# Editing a minibinder against acylphosphatase

The target is acylphosphatase from Actinomyces graevenitzii.

Target sequence: MRGIHAYISGRVQGVGFRYSCHQEALKYQLSGSVRNLDDGRVEVWAAGDSALMARFITWLGHGPRWAHVTDVELRELSQVQTELLRRQGEFKYGN

Starting minibinder: GIEELIRALERYLRDPRAPVRFTLREEDGEVREYDFNMEEIDPDSPEMRELVEAHDRARRRAKRQARTPEARREYREFSQLNDIFLYAVANR

Predicted structure:
């Protein structure tokens, strides 16, 4: 079980990143959220199985077809934070 | 405005054979008409990039101009719908 908090930089807004991220997270049964930030980045919180999380993190580095990811700033969450995010039981999609 | 774009994207999502047609007032004040034949568009083409960029320009303008609760609601609806649209195109 892993939890992450990530900031995604590049051409990542207006290219379908958030919806694609949501679909990817559902595929891997992750709880968390994705949203656009005012500074042009995308913010992701995710928690779930460690092996599936690794695949999700790989996807974050690429994004959907028209995205161009230049940086992924990633922080591992504590076990307590990960459990709280897992109890949410859904992956939220936001602005 | 973006209300026209919302309706055009909704029509495409209900019927993927539908073209995507809309008019935008650009920042230079010029009104431009867009008409994309989605059946024939190559997702790797300059035409597809033009579509993506036109929608992103409209999204950013709508965000800057959203001053009322109604305008903010329209912005959020378009922003989310555009993401769904691009996902659908990428995965057809």
């Amino acid at each position: 079980m892993r939890g992450i908090h990530a900031y995604i930089s590049g051409r990542v807004q207006g290219v379908g990143f958030r919806y694609s991220c949501h679909q990817e997270a559902l595929k891997y049964q992750l709880s968390g959220s994705v949203r656009n930030l005012d500074d042009g980045r995308v913010e992701v919180w995710a928690a779930g199985d460690s092996a599936l999380m690794a695949r999700f993190i790989t996807w974050l580095g690429h994004g959907p077809r028209w995205a161009h990811v230049t940086d992924v700033e990633l922080r591992e969450l504590s076990q307590v934070q990960t459990e709280l995010l897992r109890r949410q039981g859904e992956f939220k999609y936001g602005n | 405005g973006i209300e026209e774009l919302i309706r055009a994207l909704e029509r495409y999502l209900r019927d993927p054979r539908a073209p995507v047609r809309f008019t935008l007032r650009e920042e230079d004040g010029e009104v431009r008409e867009y008409d994309f034949n989605m059946e024939e568009i190559d997702p790797d083409s300059p035409e597809m990039r033009e579509l993506v960029e036109a929608h992103d320009r409209a999204r950013r303008r709508a965000k800057r101009q959203a001053r009322t609760p109604e305008a903010r609601r329209e912005y959020r609806e378009f922003s989310q719908l555009n993401d769904i649209f691009l996902y659908a195109v990428a995965n057809r």

All structures and binding changes here are a computational model's predictions, with none measured by experiment.

## 1. R76P

R76P sharply reduces predicted binding, so the starting design remains the current lead. Binder R76, in helix 3, rests against target N95, whereas the proline variant cannot be placed on the target with confidence. Proline lacks the backbone NH a helix needs, so the damage probably reaches beyond that contact.

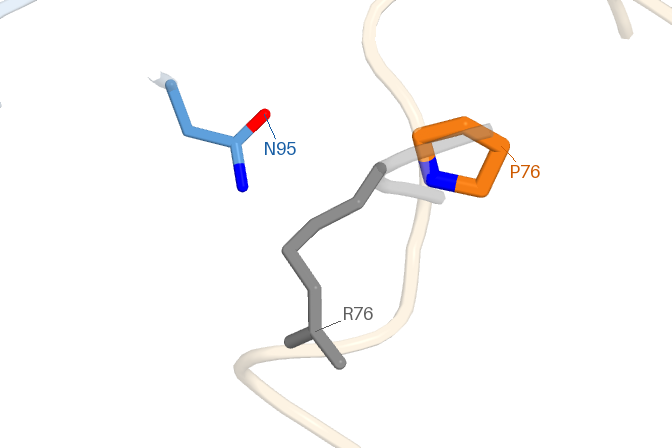
R76P near target N95, with the variant laid onto the earlier pose, the old side chain gray, the new one orange and the target blue. In every panel, a dashed line is a polar contact in that particular model; the description keeps to bonds found in a majority of the models.

## 2. Y87L

With Y87L, predicted binding is greatly reduced. The binder's tyrosine extends from helix 3 across target Y19, S20 and Q23, and with leucine the binding mode becomes uncertain. A smaller, branched side chain presumably cannot cover this helical surface as a flat ring does.

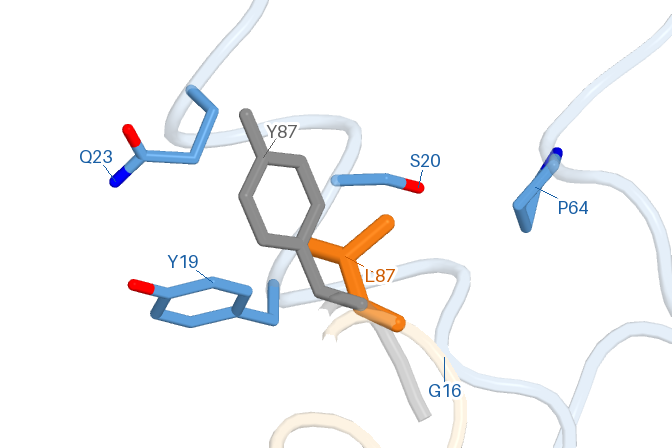
Y87L beside target Y19, S20 and Q23.

## 3. Q80R

Q80R improves predicted binding and becomes the current lead. At this helix 3 position, glutamine and arginine both lie against target Y93. Arginine's longer reach and positive charge may suit the aromatic ring better, although the contact partner stays the same.

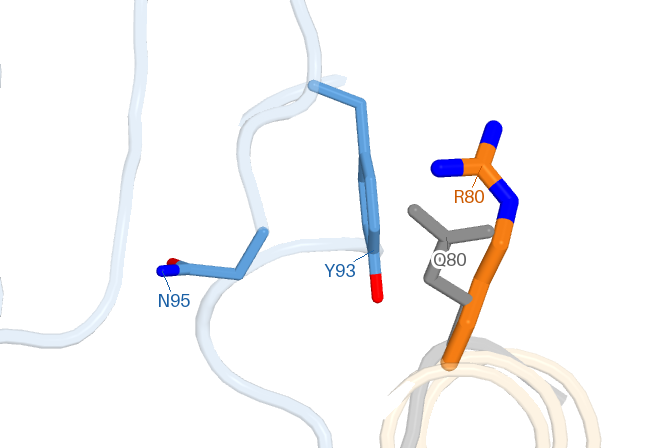
Q80R with target Y93 and N95.

## 4. R59S

R59S brings a large reduction in predicted binding. In the current lead, R59 reaches from helix 2 to target loop residues Q13 and G14. Serine makes no lasting contact with the target, most likely because it is too short to span the gap.

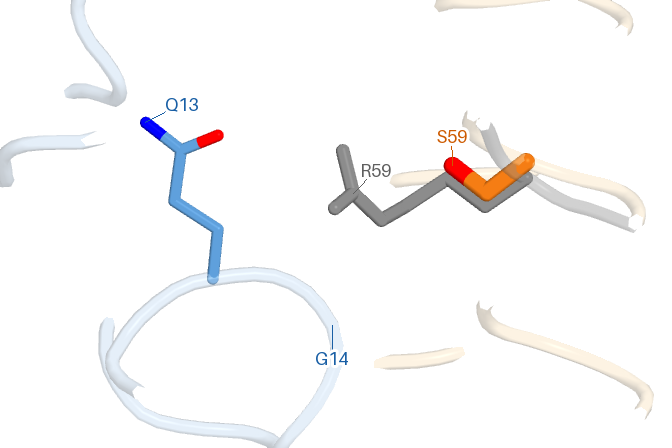
R59S with target Q13 and G14.

## 5. P43E+R59S+Y87V

For P43E+R59S+Y87V, predicted binding is strongly reduced. The original residues meet separate parts of the target: R65 and W66 for binder P43, Q13 and G14 for binder R59, and the helix around Y19 for binder Y87. The variant has no reliable placement. R59S is already costly alone, and the other edits' shares cannot be separated here.

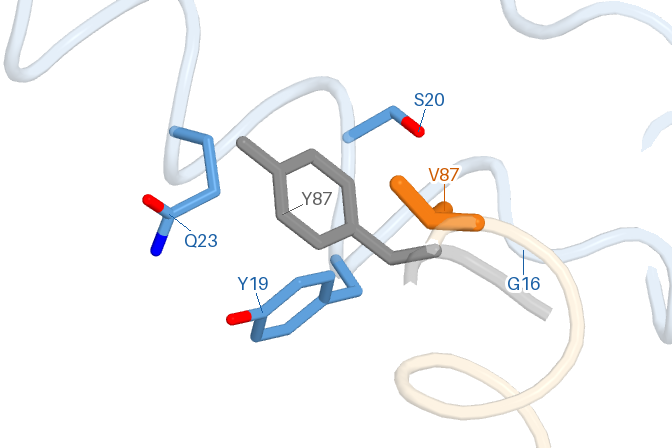
Y87V beside target Y19, S20 and Q23.

## 6. P16G

P16G reduces predicted binding. Neither residue at this loop position keeps contact with the target, though in the variant binder L13 meets target Y19 and binder P43 settles against target W66. These gains do not explain the result; perhaps glycine loosens a loop that proline holds in shape.

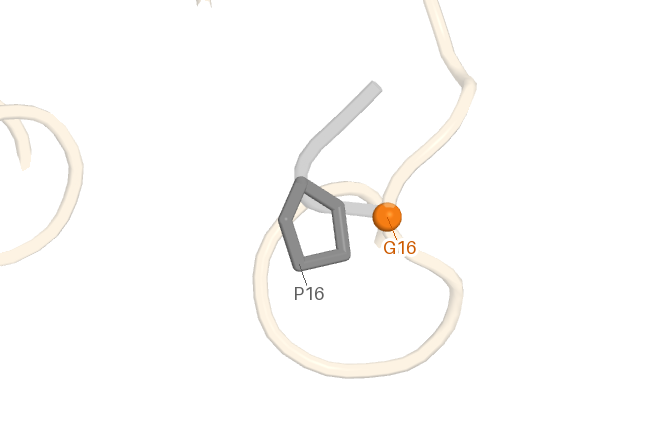
P16G, with the old binder laid onto the new pose and no target residue near enough to draw.

## 7. R80K

R80K leaves predicted binding essentially unchanged, and the current lead keeps arginine. Lysine contacts target Y93 as arginine does. Taken with Q80R, this suggests that the position benefits from a long, positive side chain, with no special need for the guanidinium group.

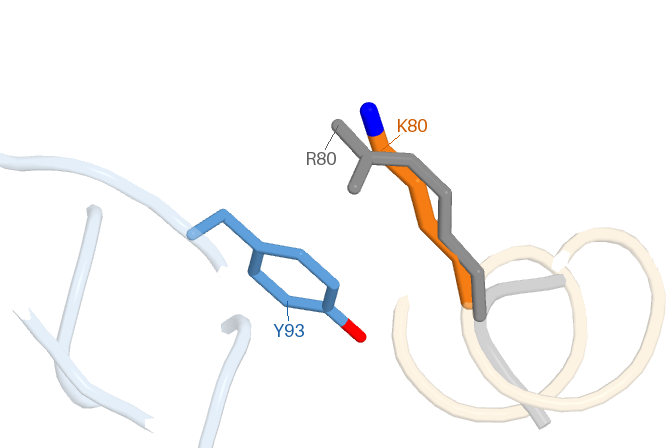
R80K next to target Y93.

## 8. P43E

On its own, P43E reduces predicted binding. The binder's loop proline leans on target R65 and forms a backbone hydrogen bond to target W66. Glutamate touches both residues but loses that bond, so proline's rigidity may be what presents the backbone at a suitable angle.

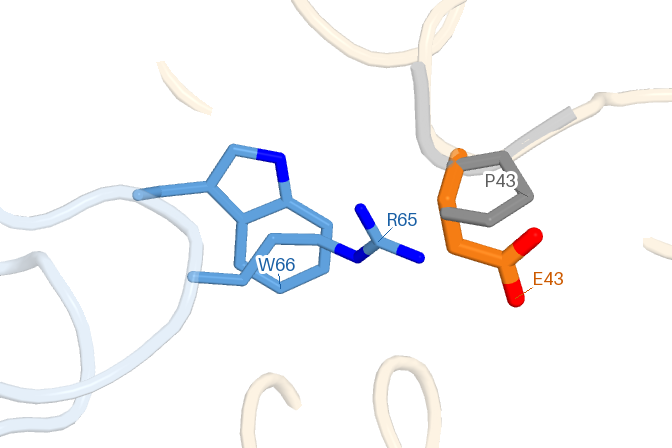
P43E with target R65 and W66.

## 9. R76S+L86I+A90W

R76S+L86I+A90W reduces predicted binding by a wide margin. In the current lead's helix 3, R76 meets target N95, L86 covers target V15, G16 and W66, and A90 also adjoins that tryptophan. The edited binder has no dependable docking arrangement. A tryptophan replacing alanine could crowd the interface, but no edit can be singled out.

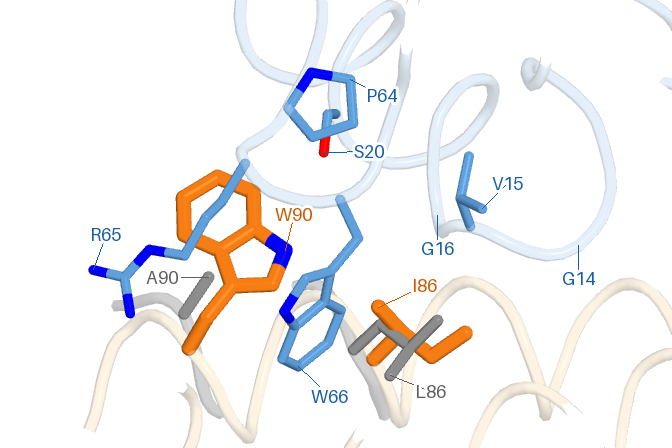
L86I+A90W near target V15, G16 and W66.

## 10. E10R+E74A+I84M

Predicted binding improves with E10R+E74A+I84M, and all three edits enter the current lead. Binder positions 10, in helix 1, and 74, in helix 3, have no persistent target contact before or after. Position 84 stays against target Y19, where flexible methionine may fit the ring better than isoleucine. The gain could equally come from the altered surface charge or helix stability.

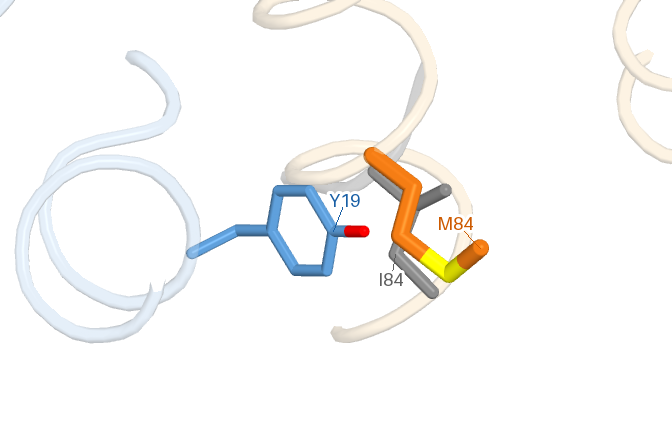
I84M next to target Y19.

## 11. K63E+D83E+M84A

K63E+D83E+M84A greatly reduces predicted binding. In helix 2, the salt bridge from binder K63 to target D38 gives way to neighbouring negative charges. In helix 3, E83 keeps the salt bridge to target R18, but trades the hydrogen bond to target Y93 for bonds to the backbone of target R18 and Y19. Binder A84 still touches Y19, with less surface to offer. Charge repulsion is a plausible cause, though it is not tested alone.

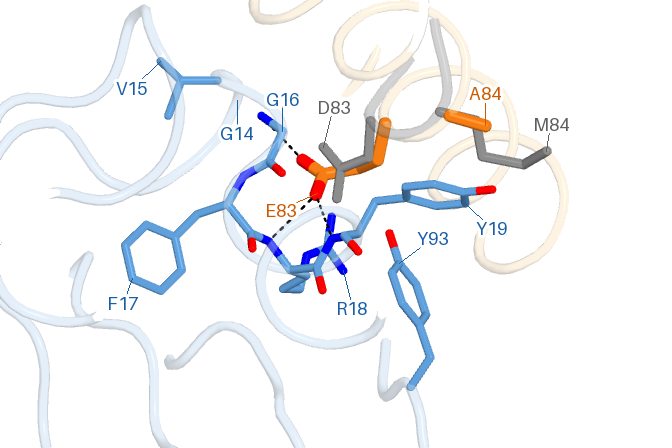
D83E+M84A among target G16, R18, Y19 and Y93.

## 12. E53R+R76H+V89T

With E53R+R76H+V89T, predicted binding is reduced. Binder E53, in helix 2, forms a salt bridge with target R11, which the replacement arginine only grazes. Binder H76 and T89 retain their respective target partners, N95 and W66. The lost charge pair is the clearest suspect, but a polar threonine beside the tryptophan could also contribute.

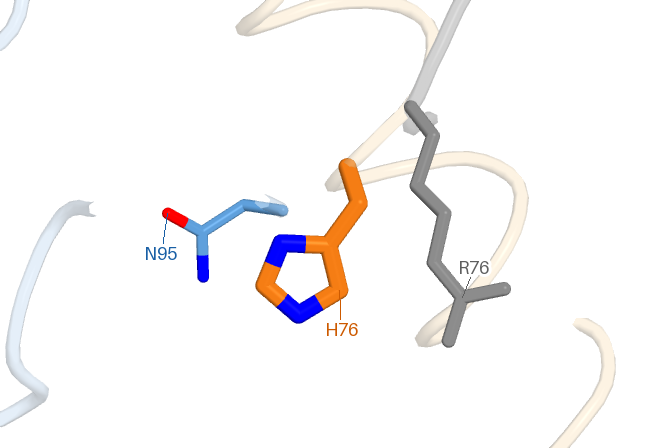
R76H next to target N95.

## 13. D83Q

D83Q causes a steep reduction in predicted binding. The binder's aspartate sits against target G16 and Y19, pairs with target R18 and hydrogen bonds to target Y93. Glutamine bonds to the backbone of R18 and Y19 instead, losing the salt bridge and the Y93 bond. Binder R59 also comes close to the like-charged R18, and binder R76 leaves target N95. The new hydrogen bonds apparently cannot replace a well-placed carboxylate.

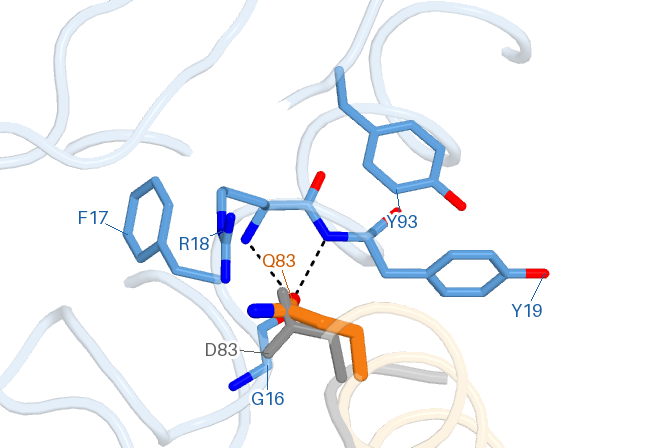
D83Q among target G16, R18, Y19 and Y93.

## 14. E53D

E53D improves predicted binding and is carried into the current lead. Both acids form a salt bridge with target R11, so the contacts alone do not account for the difference. The shorter aspartate may hold the pair in better geometry, or give up less freedom in doing so.

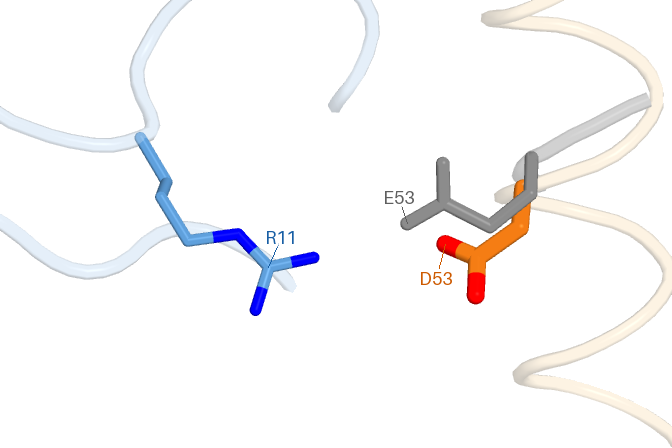
E53D next to target R11.

## 15. E3L+A18S+R49E

Predicted binding is about the same with E3L+A18S+R49E, and the current lead stands. Binder positions 3, in helix 1, and 18, in a loop, make no sustained target contact. Binder R49, in helix 2, touches target W66 but sits near the positive target R11, while glutamate engages neither. Relief of repulsion may offset the lost packing.

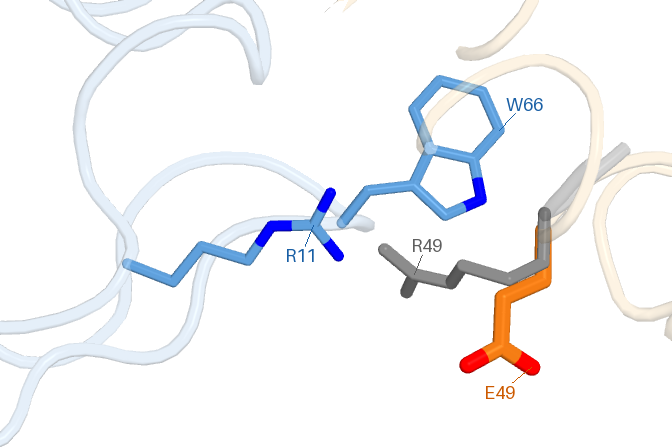
R49E with target R11 and W66.

## 16. L86R

L86R sharply reduces predicted binding. Arginine keeps leucine's contacts with target V15 and W66 and bonds to the backbone of target G14, but no longer covers target G16. Although hydrogen bonds appear elsewhere, binder P43 loses its hold on target R65 and W66. A long, charged side chain in this largely nonpolar spot seems to shift the wider interface.

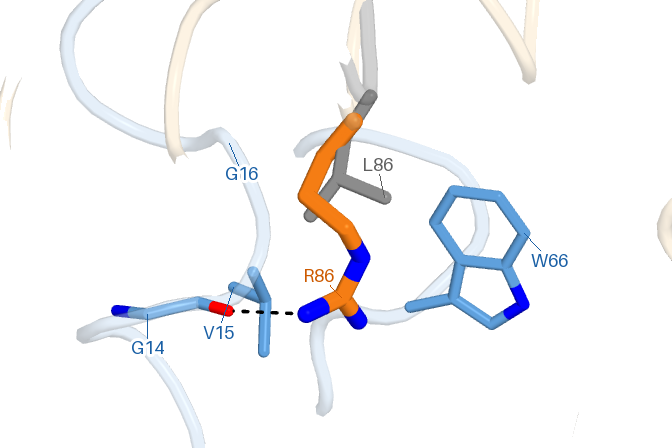
L86R among target G14, V15, G16 and W66.

## 17. V52S

After V52S, predicted binding is much reduced. The valine in binder helix 2 lies against target W66. Serine still reaches that ring and adds a hydrogen bond to the backbone of target G14, while binder R59 comes near the positive target R18. The likely lesson is that nonpolar surface against W66 is worth more than the added polar interaction.

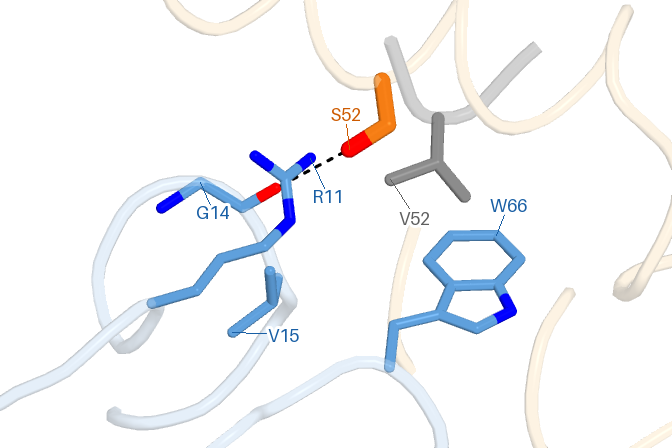
V52S with target R11, G14, V15 and W66.

## 18. I41V+H55L+R61Q

I41V+H55L+R61Q improves predicted binding, making this variant the current lead. Binder position 41 is in a loop, and 55 and 61 are in helix 2. None holds a target contact before or after, so the contacts leave the gain unexplained. An effect on the binder's own packing is possible.

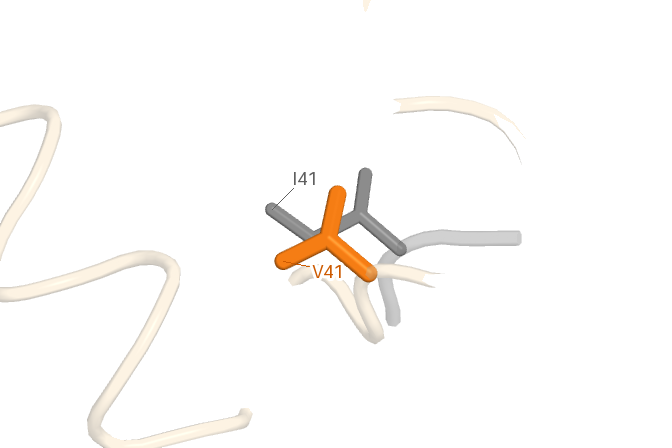
I41V, with no target residue near enough to draw.

## 19. R76Y+R80V+L86W

R76Y+R80V+L86W strongly reduces predicted binding and is not kept. Binder Y76 and V80 still meet target N95 and Y93, respectively, without their positive charges. Binder W86 exchanges the target G16 contact for a bond to the backbone of target G14, and binder R59 loses touch with G14. The resemblance to L86R suggests that position 86 has little spare room, though all three edits may contribute.

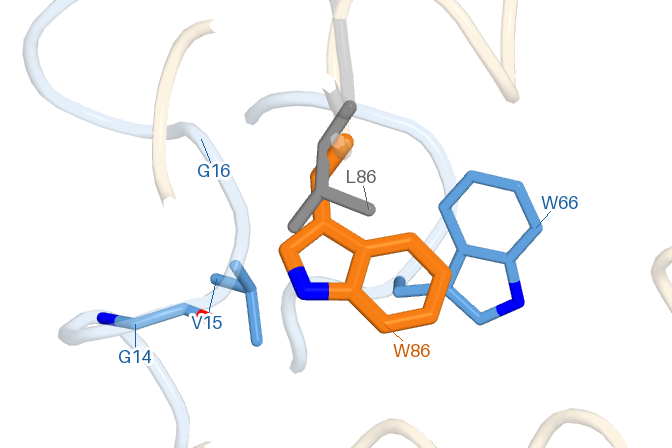
L86W among target G14, V15, G16 and W66.

## The final design

The best design is variant 18, which carries E10R+I41V+E53D+H55L+R61Q+E74A+Q80R+I84M. Its predicted binding is greatly improved over the start, and its interface is modelled with confidence.

Final sequence: GIEELIRALRRYLRDPRAPVRFTLREEDGEVREYDFNMEEVDPDSPEMRELVDALDRARRQAKRQARTPEARRAYREFSRLNDMFLYAVANR

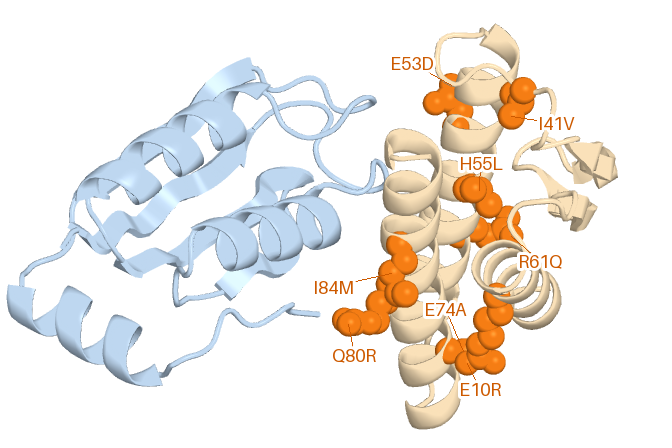
The final complex, with the target pale blue, the binder pale orange and side chains that differ from the start as orange spheres.

## What this target wants from a binder

Along binder helix 3, the predictions favor aspartate at 83 to pair with target R18 and bond to target Y93, leucine at 86 over target V15, G16 and W66, and tyrosine at 87 across target Y19, S20 and Q23. Arginine or lysine suits position 80, against target Y93. Methionine at 84 is compatible with target Y19, though its own contribution is unresolved.

Around target W66, the favored designs keep a nonpolar valine at binder position 52 and proline at 43, with its backbone hydrogen bond. Helix 2 also supplies the long R59 toward target G14 and complementary charges: an acid at 53, preferably aspartate, for target R11, and K63 for target D38, the latter tested only in combination.

The predictions argue against proline at binder position 76, a neutral amide at 83, bulky or charged residues at 86, smaller aliphatic residues at 87, and serine at 52 or 59. Several variants gain hydrogen bonds to the target's backbone yet lose much predicted binding, so such bonds appear a poor trade for existing packing and charge pairs.